Side-chain substitutions in a minibinder against a carboxymuconolactone decarboxylase-like protein

The target was a largely helical protein containing a carboxymuconolactone decarboxylase-like domain. Its site comprised several helices, bearing both hydrophobic and basic side chains, and loops near the two ends of the chain. All structures and effects on binding were computed, and none was measured.

The target sequence was: MTARTQLLDREVGKALSALSAAAKKGLGDPVLAELVMIRASQLNHCAFCLDMHLALARKNGEGEERLGLLAAWEEAADLYDGRERAALALTEAMTVLTEGFVPDEVYEEAAVHFDDGELAHLIGLITVINSWNRLMVSRRVPPGGYTP

The starting 94-residue binder was: NEAEDAEDLVDAFADAFKNPFDSPDFDYDAFAYMFSNYMLDYLDVDEQVRVLEILAEYMKSKGFIDELIEIVEAVFSDDEEVREELVRRLRKYQ

Co-folded model of the target and the binder:
Amino acid sequence: MTARTQLLDREVGKALSALSAAAKKGLGDPVLAELVMIRASQLNHCAFCLDMHLALARKNGEGEERLGLLAAWEEAADLYDGRERAALALTEAMTVLTEGFVPDEVYEEAAVHFDDGELAHLIGLITVINSWNRLMVSRRVPPGGYTP
Amino acid sequence: NEAEDAEDLVDAFADAFKNPFDSPDFDYDAFAYMFSNYMLDYLDVDEQVRVLEILAEYMKSKGFIDELIEIVEAVFSDDEEVREELVRRLRKYQ
């Protein structure tokens, strides 16, 4: 399979980058942001995204046990705090959206751990990573060789 | 130290340009994605300036300085003072 070119013009790329910056800055939690982006990228099978966000998480000091078990976080709950678990649940609901939409329980648990502003930015972050996942997969962009 | 970290980040950005399907060796999609994720989470303002100056030399040599300015404007859109300072520096490479 070969990568496809010219699916994205500069205006779309700029808009997605601005949304990414706004969501990450507004959430204000780079460790959590990477967990969210890794989990969405796992669910959407985006190898380019996953490779990049794993590298970023490691550079931010994230541990290999937490990264390795993230795909099964519900069964490894002691590795993640309540705020992290709430964000991961919301990430899954919003990523595999039509399977169950966003259940009230998932949304209400997120609202326990995130104030209105934080929650809005968390939702924005989940939205933008899903958009990047779709872009990279539709272009068939292979994982990069970047390792810090 | 900050100089070594900046060079590592420039190497990562340079690797993103090696997408085999971009005719001029520049992959704007990958660049925009990496830029929006790297520049805000791991760098203070001094480090951001350092990375941008190194990137500007590289991007000028490839003919892509206008693209660098555009993404800086998008990513730093909510910090007028930082955005204007970074763009001012980058215009010296045009």
């Amino acid at each position: 399979m070969t990568a496809r070119t010219q699916l994205l013009d500069r205006e779309v790329g700029k808009a997605l980058s601005a949304l990414s910056a706004a969501a990450k800055k507004g959430l204000g939690d780079p460790v959590l942001a990477e967990l969210v982006m890794i989990r969405a990228s796992q669910l959407n099978h985006c190898a380019f995204c996953l490779d990049m966000h794993l590298a970023l998480a490691r550079k931010n000091g994230e541990g290999e046990e937490r990264l390795g078990l993230l795909a099964a976080w519900e069964e490894a709950a002691d590795l993640y705090d309540g705020r992290e678990r709430a964000a991961l649940a919301l990430t899954e609901a919003m990523t595999v959206l039509t399977e169950g939409f966003v259940p009230d329980e998932v949304y209400e648990e997120a609202a326990v751990h995130f104030d209105d502003g934080e929650l809005a930015h968390l939702i924005g972050l989940i939205t933008v990573i899903n958009s990047w996942n779709r872009l990279m997969v539709s272009r068939r962009v292979p994982p990069g060789g970047y390792t810090p | 130290n900050e100089a070594e970290d900046a060079e590592d980040l420039v190497d990562a950005f340079a690797d993103a340009f090696k997408n085999p399907f971009d005719s001029p060796d520049f992959d704007y999609d990958a660049f925009a994605y990496m830029f929006s994720n790297y520049m805000l989470d791991y760098l203070d303002v001094d480090e951001q300036v350092r990375v941008l100056e190194i990137l500007a030399e590289y991007m000028k040599s490839k003919g892509f300085i206008d693209e660098l300015i555009e993404i800086v404007e998008a990513v730093f859109s909510d910090d007028e003072e930082v955005r204007e300072e970074l763009v001012r520096r980058l215009r010296k490479y045009q």

Each candidate was made from, and compared with, the best design so far, termed the template. Substitutions always refer to the binder.

Once asparagine 37 to arginine, leucine 40 to valine and tyrosine 42 to phenylalanine were in the sequence, predicted affinity was much lower. In the template, binder Asn37 hydrogen-bonded to target Lys24, Leu40 lay against target Ala21, and Tyr42 bonded to the backbone of target Leu56. The candidate could not be placed reliably, but arginine beside a lysine and the missing hydroxyl were plausible liabilities.

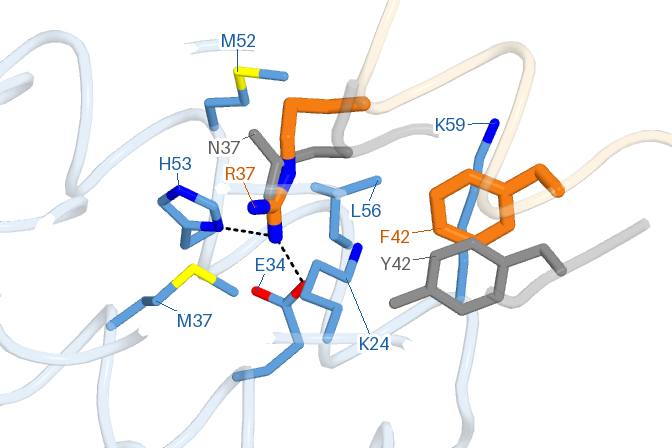
Asparagine 37 to arginine and tyrosine 42 to phenylalanine near target Lys24, Met52 and Leu56, with old side chains gray, new ones orange and target residues blue. Throughout, dashed lines are the polar contacts of just the one model drawn; the text counts only contacts that most of the models share.

The outcome of aspartate 27 to serine with tyrosine 28 to glutamate was a large predicted destabilization of the complex. No dependable pose emerged. Serine could not replace the salt bridge to target Arg139, and glutamate lacked the ring that had rested on target Arg10 and Gly13.

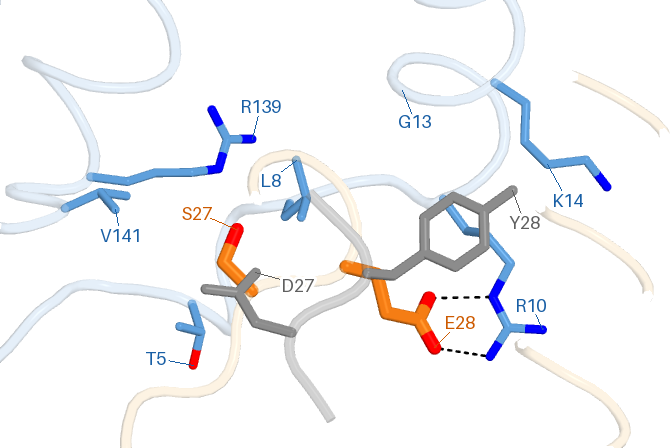
Aspartate 27 to serine and tyrosine 28 to glutamate near target Arg10, Gly13 and Arg139.

For leucine 9 to tyrosine with alanine 74 to tyrosine, predicted affinity was diminished relative to the template. Binder Tyr9 newly reached target Lys59, and Tyr74 added target Ser17 to the alanine's contact with Lys14. However, binder Asp29 lost its salt bridge to target Arg139, suggesting that the added bulk disturbed the fit elsewhere.

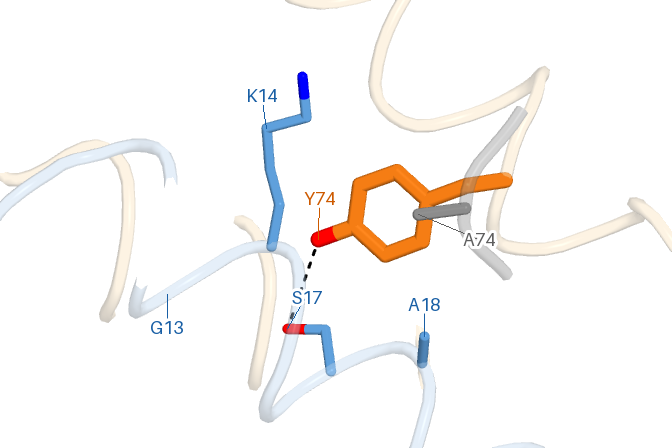
Alanine 74 to tyrosine beside target Lys14 and Ser17.

With asparagine 37 to methionine, glutamate 70 to aspartate and valine 87 to isoleucine in place, predicted affinity was higher, and this candidate became the template. Binder Met37, on the second helix, kept the backbone hydrogen bond to target Lys24 and extended its packing from target Met52 to Lys24, Met37 and His53. A flexible, nonpolar chain probably suited this partly hydrophobic pocket. Binder Asp70 retained the salt bridge to target Arg10 and also touched Lys14, while Ile87 made no lasting contact. Their separate contributions were unresolved.

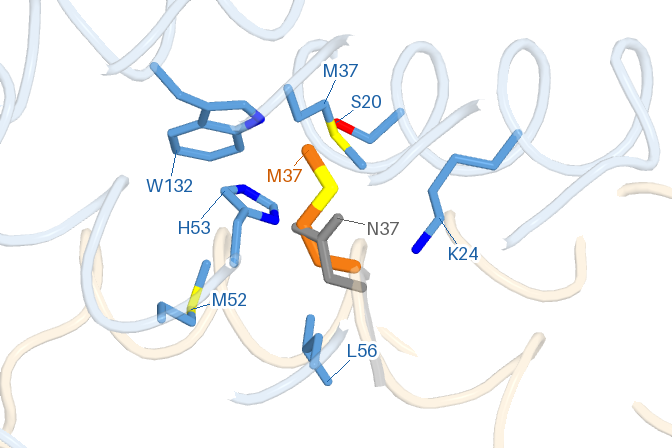
Asparagine 37 to methionine among target Lys24, Met37, Met52 and His53.

Tyrosine 33 to phenylalanine, serine 36 to threonine and methionine 37 to glutamine were together predicted to destabilize the complex greatly. Binder Phe33 still sat among target Phe48, Cys49, Met52, His53, Trp132 and Met136, but lost the hydrogen bond to His53. Binder Gln37 gave up packing against target Lys24 and Met37. A new hydrogen bond from Thr36 to target Ser17 apparently did not compensate.

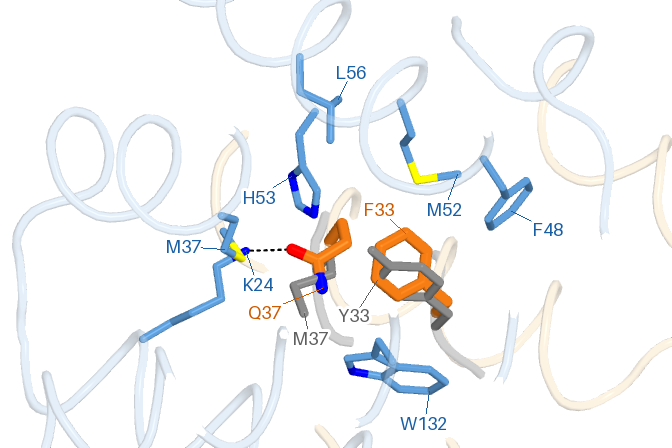
Tyrosine 33 to phenylalanine and methionine 37 to glutamine near target Met52, His53 and Trp132.

After proline 20 to leucine, methionine 34 to tyrosine and alanine 74 to tryptophan, predicted affinity fell far below the template's. The original proline and methionine had both touched target Tyr146, and the alanine lay against target Lys14 and Ala18. Three larger side chains may have crowded these surfaces, although no trustworthy pose was available to show it.

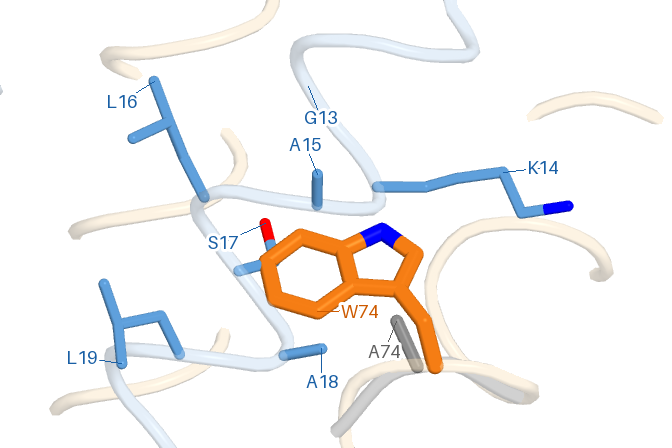
Alanine 74 to tryptophan, laid onto the template's pose, near target Lys14 and Ala18.

Once asparagine 19 to arginine and aspartate 41 to serine were introduced, predicted affinity was much lower. The asparagine had only grazed target Gly145, whereas Arg19 lay on target Tyr146 and bonded to the backbone of Thr147. Binder Ser41 reduced a salt bridge with target Lys24 to a hydrogen bond and lost contact with Pro30, making the missing charge the likelier cost.

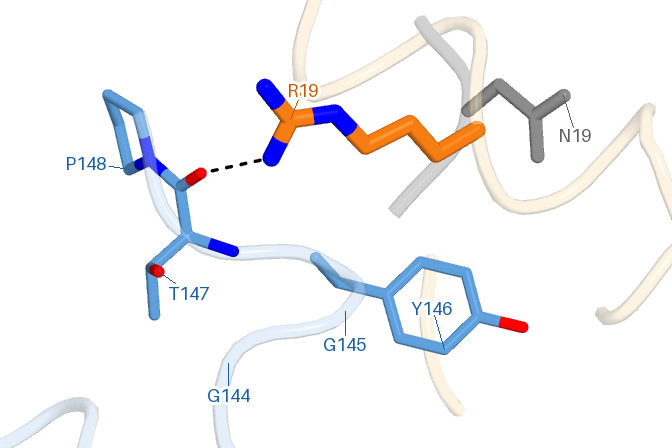
Asparagine 19 to arginine beside target Gly145, Tyr146 and Thr147.

The outcome of tyrosine 33 to histidine, serine 36 to threonine and aspartate 41 to threonine was a strong predicted destabilization. Binder His33 preserved the hydrogen bond to target His53 but packed against only Met52 and Trp132, so the smaller ring seemed to underfill the pocket. Binder Thr36 merely brushed target Ser17, and Thr41 forfeited the salt bridge to target Lys24.

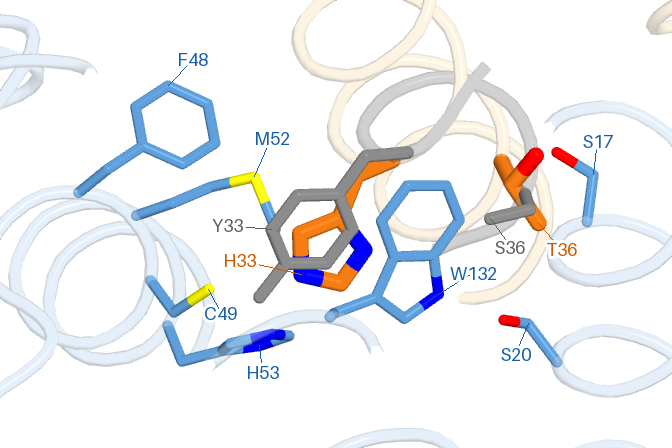
Tyrosine 33 to histidine and serine 36 to threonine near target Ser17, His53 and Trp132.

For leucine 40 to phenylalanine, glutamate 67 to glutamine and valine 75 to leucine, predicted affinity was greatly diminished. Binder residues 40 and 75 both exchanged packing on target Ala21 for contact with Lys25, and Gln67 drew away from target Arg10. Binder Ala32 also lost its backbone hydrogen bond to target Ser17, suggesting that larger side chains fitted poorly along this helix.

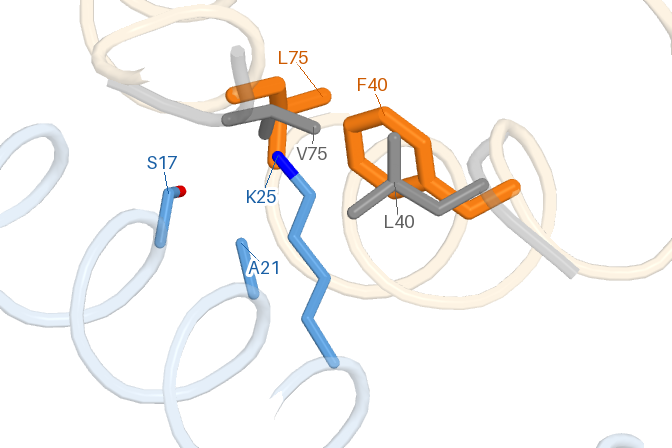
Leucine 40 to phenylalanine and valine 75 to leucine near target Ala21 and Lys25.

With glutamate 2 to aspartate, tyrosine 33 to lysine and aspartate 79 to glutamate present, predicted affinity was far lower, and the pose was uncertain. Binder positions 2 and 79 had made little or no contact. Suspicion therefore fell on Lys33, which put a charge where an aromatic ring had filled a mostly hydrophobic pocket.

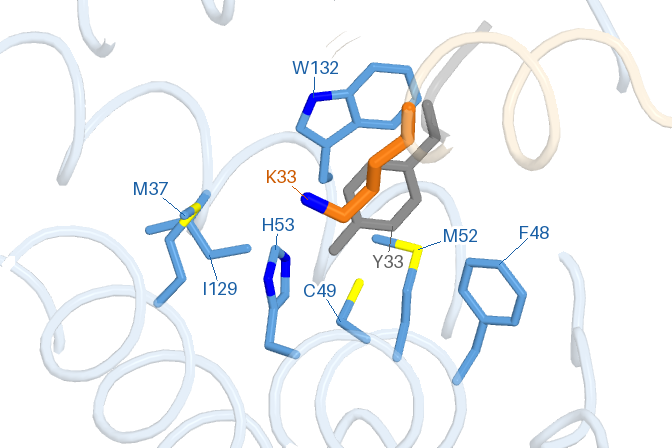
Tyrosine 33 to lysine among target Phe48, Met52, His53 and Trp132.

Tyrosine 28 to arginine, tyrosine 33 to histidine and lysine 62 to proline were predicted to leave the complex much less stable. No reliable pose was found. Arginine replaced a ring that had packed against target Leu8, Arg10 and Gly13, possibly repelling Arg10, and histidine again shrank the ring at binder position 33. Binder residue 62 had no steady contact, but proline could have disrupted its helix.

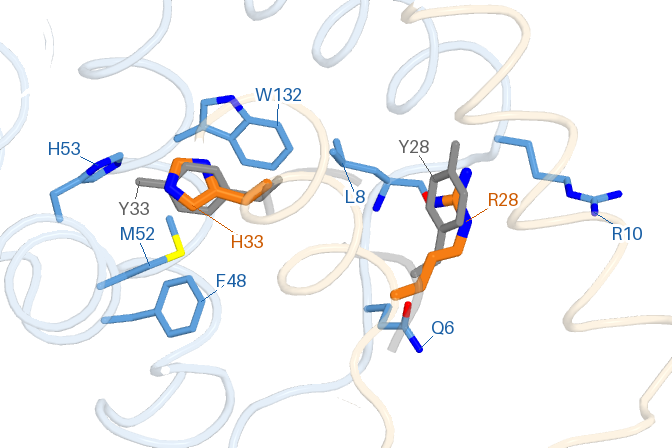
Tyrosine 28 to arginine and tyrosine 33 to histidine near target Arg10, His53 and Trp132.

After asparagine 19 to arginine with valine 75 to isoleucine, predicted affinity was below the template's. Binder Arg19 again bonded to the backbone of target Thr147, and Ile75 kept target Ala21 while adding Ser17 and Lys25. As in the candidate with leucine at 75, binder Ala32 lost its bond to target Ser17, hinting that extra bulk there displaced the second helix.

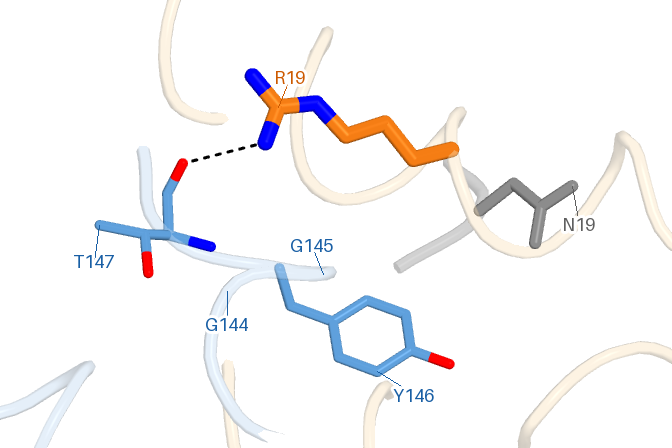
Asparagine 19 to arginine near target Tyr146 and Thr147.

Once proline 20 to histidine, isoleucine 71 to glutamate and phenylalanine 76 to tyrosine were in the sequence, predicted affinity was higher, and all three were carried forward. Binder Glu71 traded packing on target Lys14 for a hydrogen bond to Ser17, plausibly suiting this polar, basic face. Binder His20 maintained contact with target Tyr146, and Tyr76 only skimmed target Lys25. Binder Ala16 and Ser23 gained contacts with the target's C-terminal loop, although binder Tyr28 lost several of its own. No single substitution could be credited.

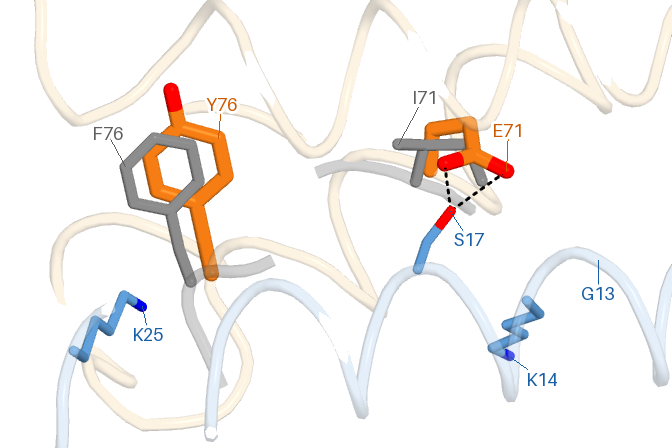
Isoleucine 71 to glutamate and phenylalanine 76 to tyrosine near target Lys14, Ser17 and Lys25.

The outcome of serine 23 to aspartate, alanine 30 to glycine and alanine 32 to serine was a large predicted destabilization. Binder Asp23 lost the serine's hydrogen bond and packing with target Tyr146, Gly30 largely vacated target Phe48 and Met136, and Ser32 lacked the backbone bond to target Ser17. The original small residues appeared to provide a close fit.

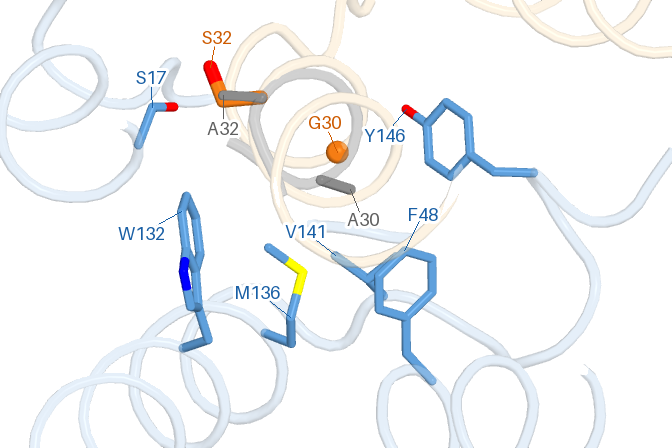
Alanine 30 to glycine and alanine 32 to serine near target Ser17, Phe48 and Met136.

For tyrosine 33 to phenylalanine, tyrosine 42 to isoleucine and valine 49 to leucine, predicted affinity was sharply diminished. The binder adopted a different pose, with Phe33 leaving target His53 for a patch including Leu8, Gly13 and Leu135. Binder Ile42 lost the hydrogen bonds to target Glu34 and Asn60, while residue 49 remained out of contact. The two tyrosine hydroxyls may have helped fix the binder's orientation.

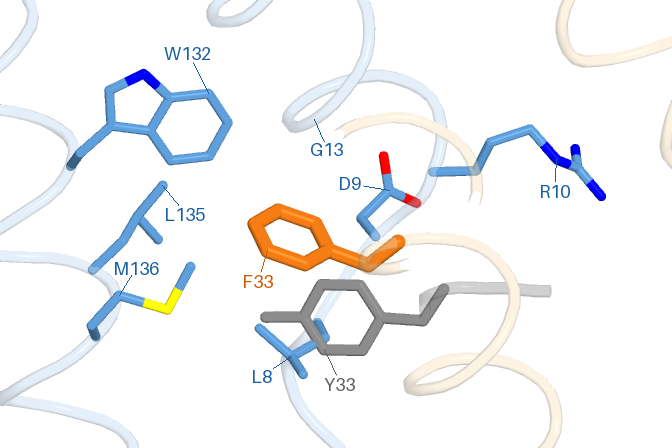
Tyrosine 33 to phenylalanine, with the old binder laid onto the new pose, near target Leu8, Gly13 and Leu135.

With phenylalanine 13 to leucine and tyrosine 76 to leucine installed, predicted affinity was much lower. Binder Phe13 had packed against target Lys59 and Pro148, and leucine held neither. Binder Ala16 and Asn19 also lost contacts with the target's C-terminal loop. Since residue 76 had scarcely touched the target, the ring at 13 was probably the greater loss.

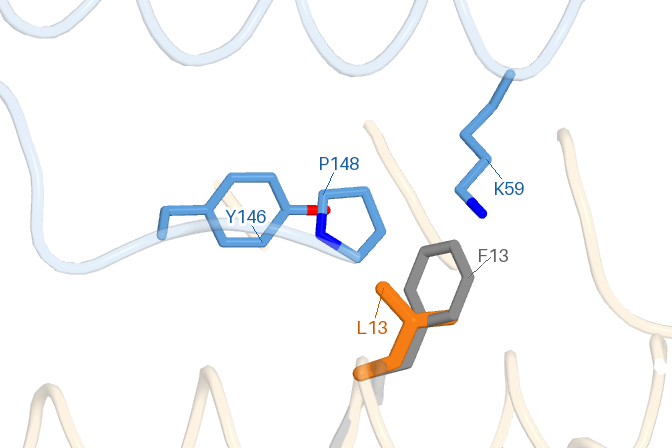
Phenylalanine 13 to leucine near target Lys59 and Pro148.

Serine 23 to glycine, aspartate 29 to leucine and aspartate 66 to lysine were predicted to destabilize the complex. Binder Gly23 lost hold of target Tyr146, and Leu29 replaced the salt bridge to target Arg139 with packing alone. Binder residue 66 remained marginal to target Arg10. The two lost polar interactions offered the simplest explanation.

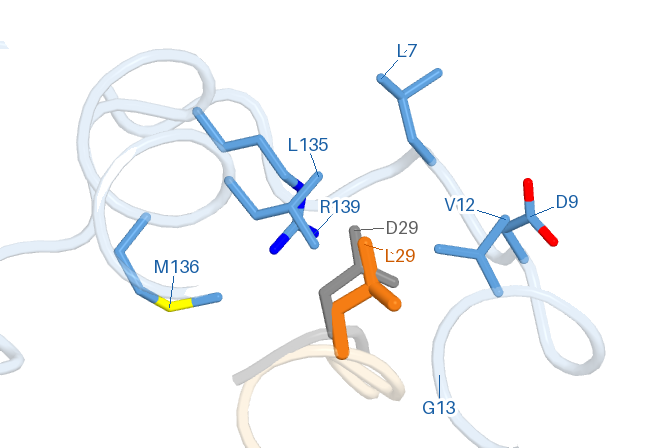
Aspartate 29 to leucine near target Leu135 and Arg139.

For leucine 9 to glutamate with asparagine 19 to arginine, predicted affinity improved over the template, and both were kept. Binder Glu9 formed a salt bridge with target Lys59 where leucine had made no stable contact. Binder Arg19 preserved the asparagine's contacts with target Gly145 and Tyr146 and added a bond to the backbone of Thr147. Because this arginine had also appeared in two poorer candidates, its value could not be separated from that of its partners or the changed template.

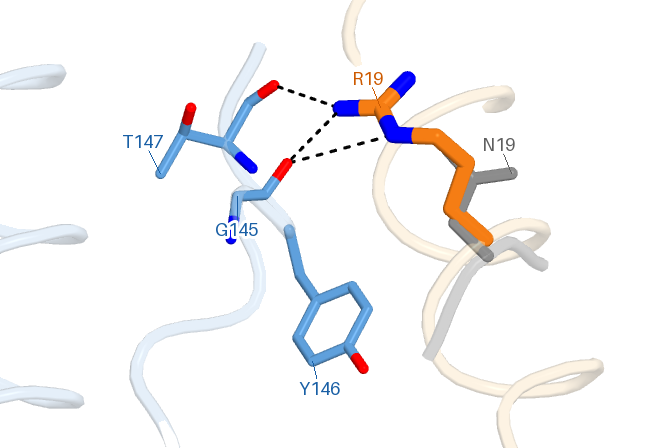
Asparagine 19 to arginine beside target Gly145, Tyr146 and Thr147.

This last candidate was the best overall, with a confidently modelled interface and predicted binding far better than that of the starting design. Its sequence was: NEAEDAEDEVDAFADAFKRHFDSPDFDYDAFAYMFSMYMLDYLDVDEQVRVLEILAEYMKSKGFIDELIDEVEAVYSDDEEVREELIRRLRKYQ

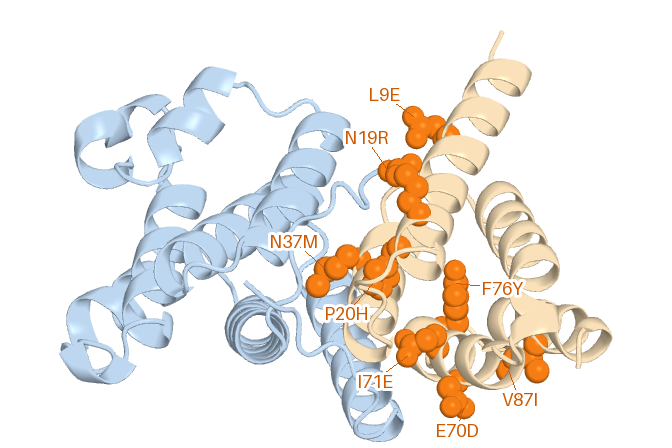
The final complex, with the target pale blue, the binder pale orange and side chains differing from the start as orange spheres.

Taken together, the predictions favored a hydrophobic core built on the binder's second helix. Tyrosine at 33 supplied both a large ring and a hydrogen bond to target His53, methionine at 37 filled the adjoining pocket, and alanines at 30 and 32 fitted closely. Around this core, they favored acids facing the target's basic residues: binder 9 for Lys59, 27 and 29 for Arg139, 41 for Lys24, and 67 and 70 for Arg10. The target's C-terminal loop was best met by binder Phe13, Ser23 and a hydrogen-bond donor at 19, and target Glu34 and Asn60 by binder Tyr42. Although every substitution was tested in combination, the predictions argued against neutralizing these acids, replacing the interface aromatics, or adding bulk at binder positions 74 and 75.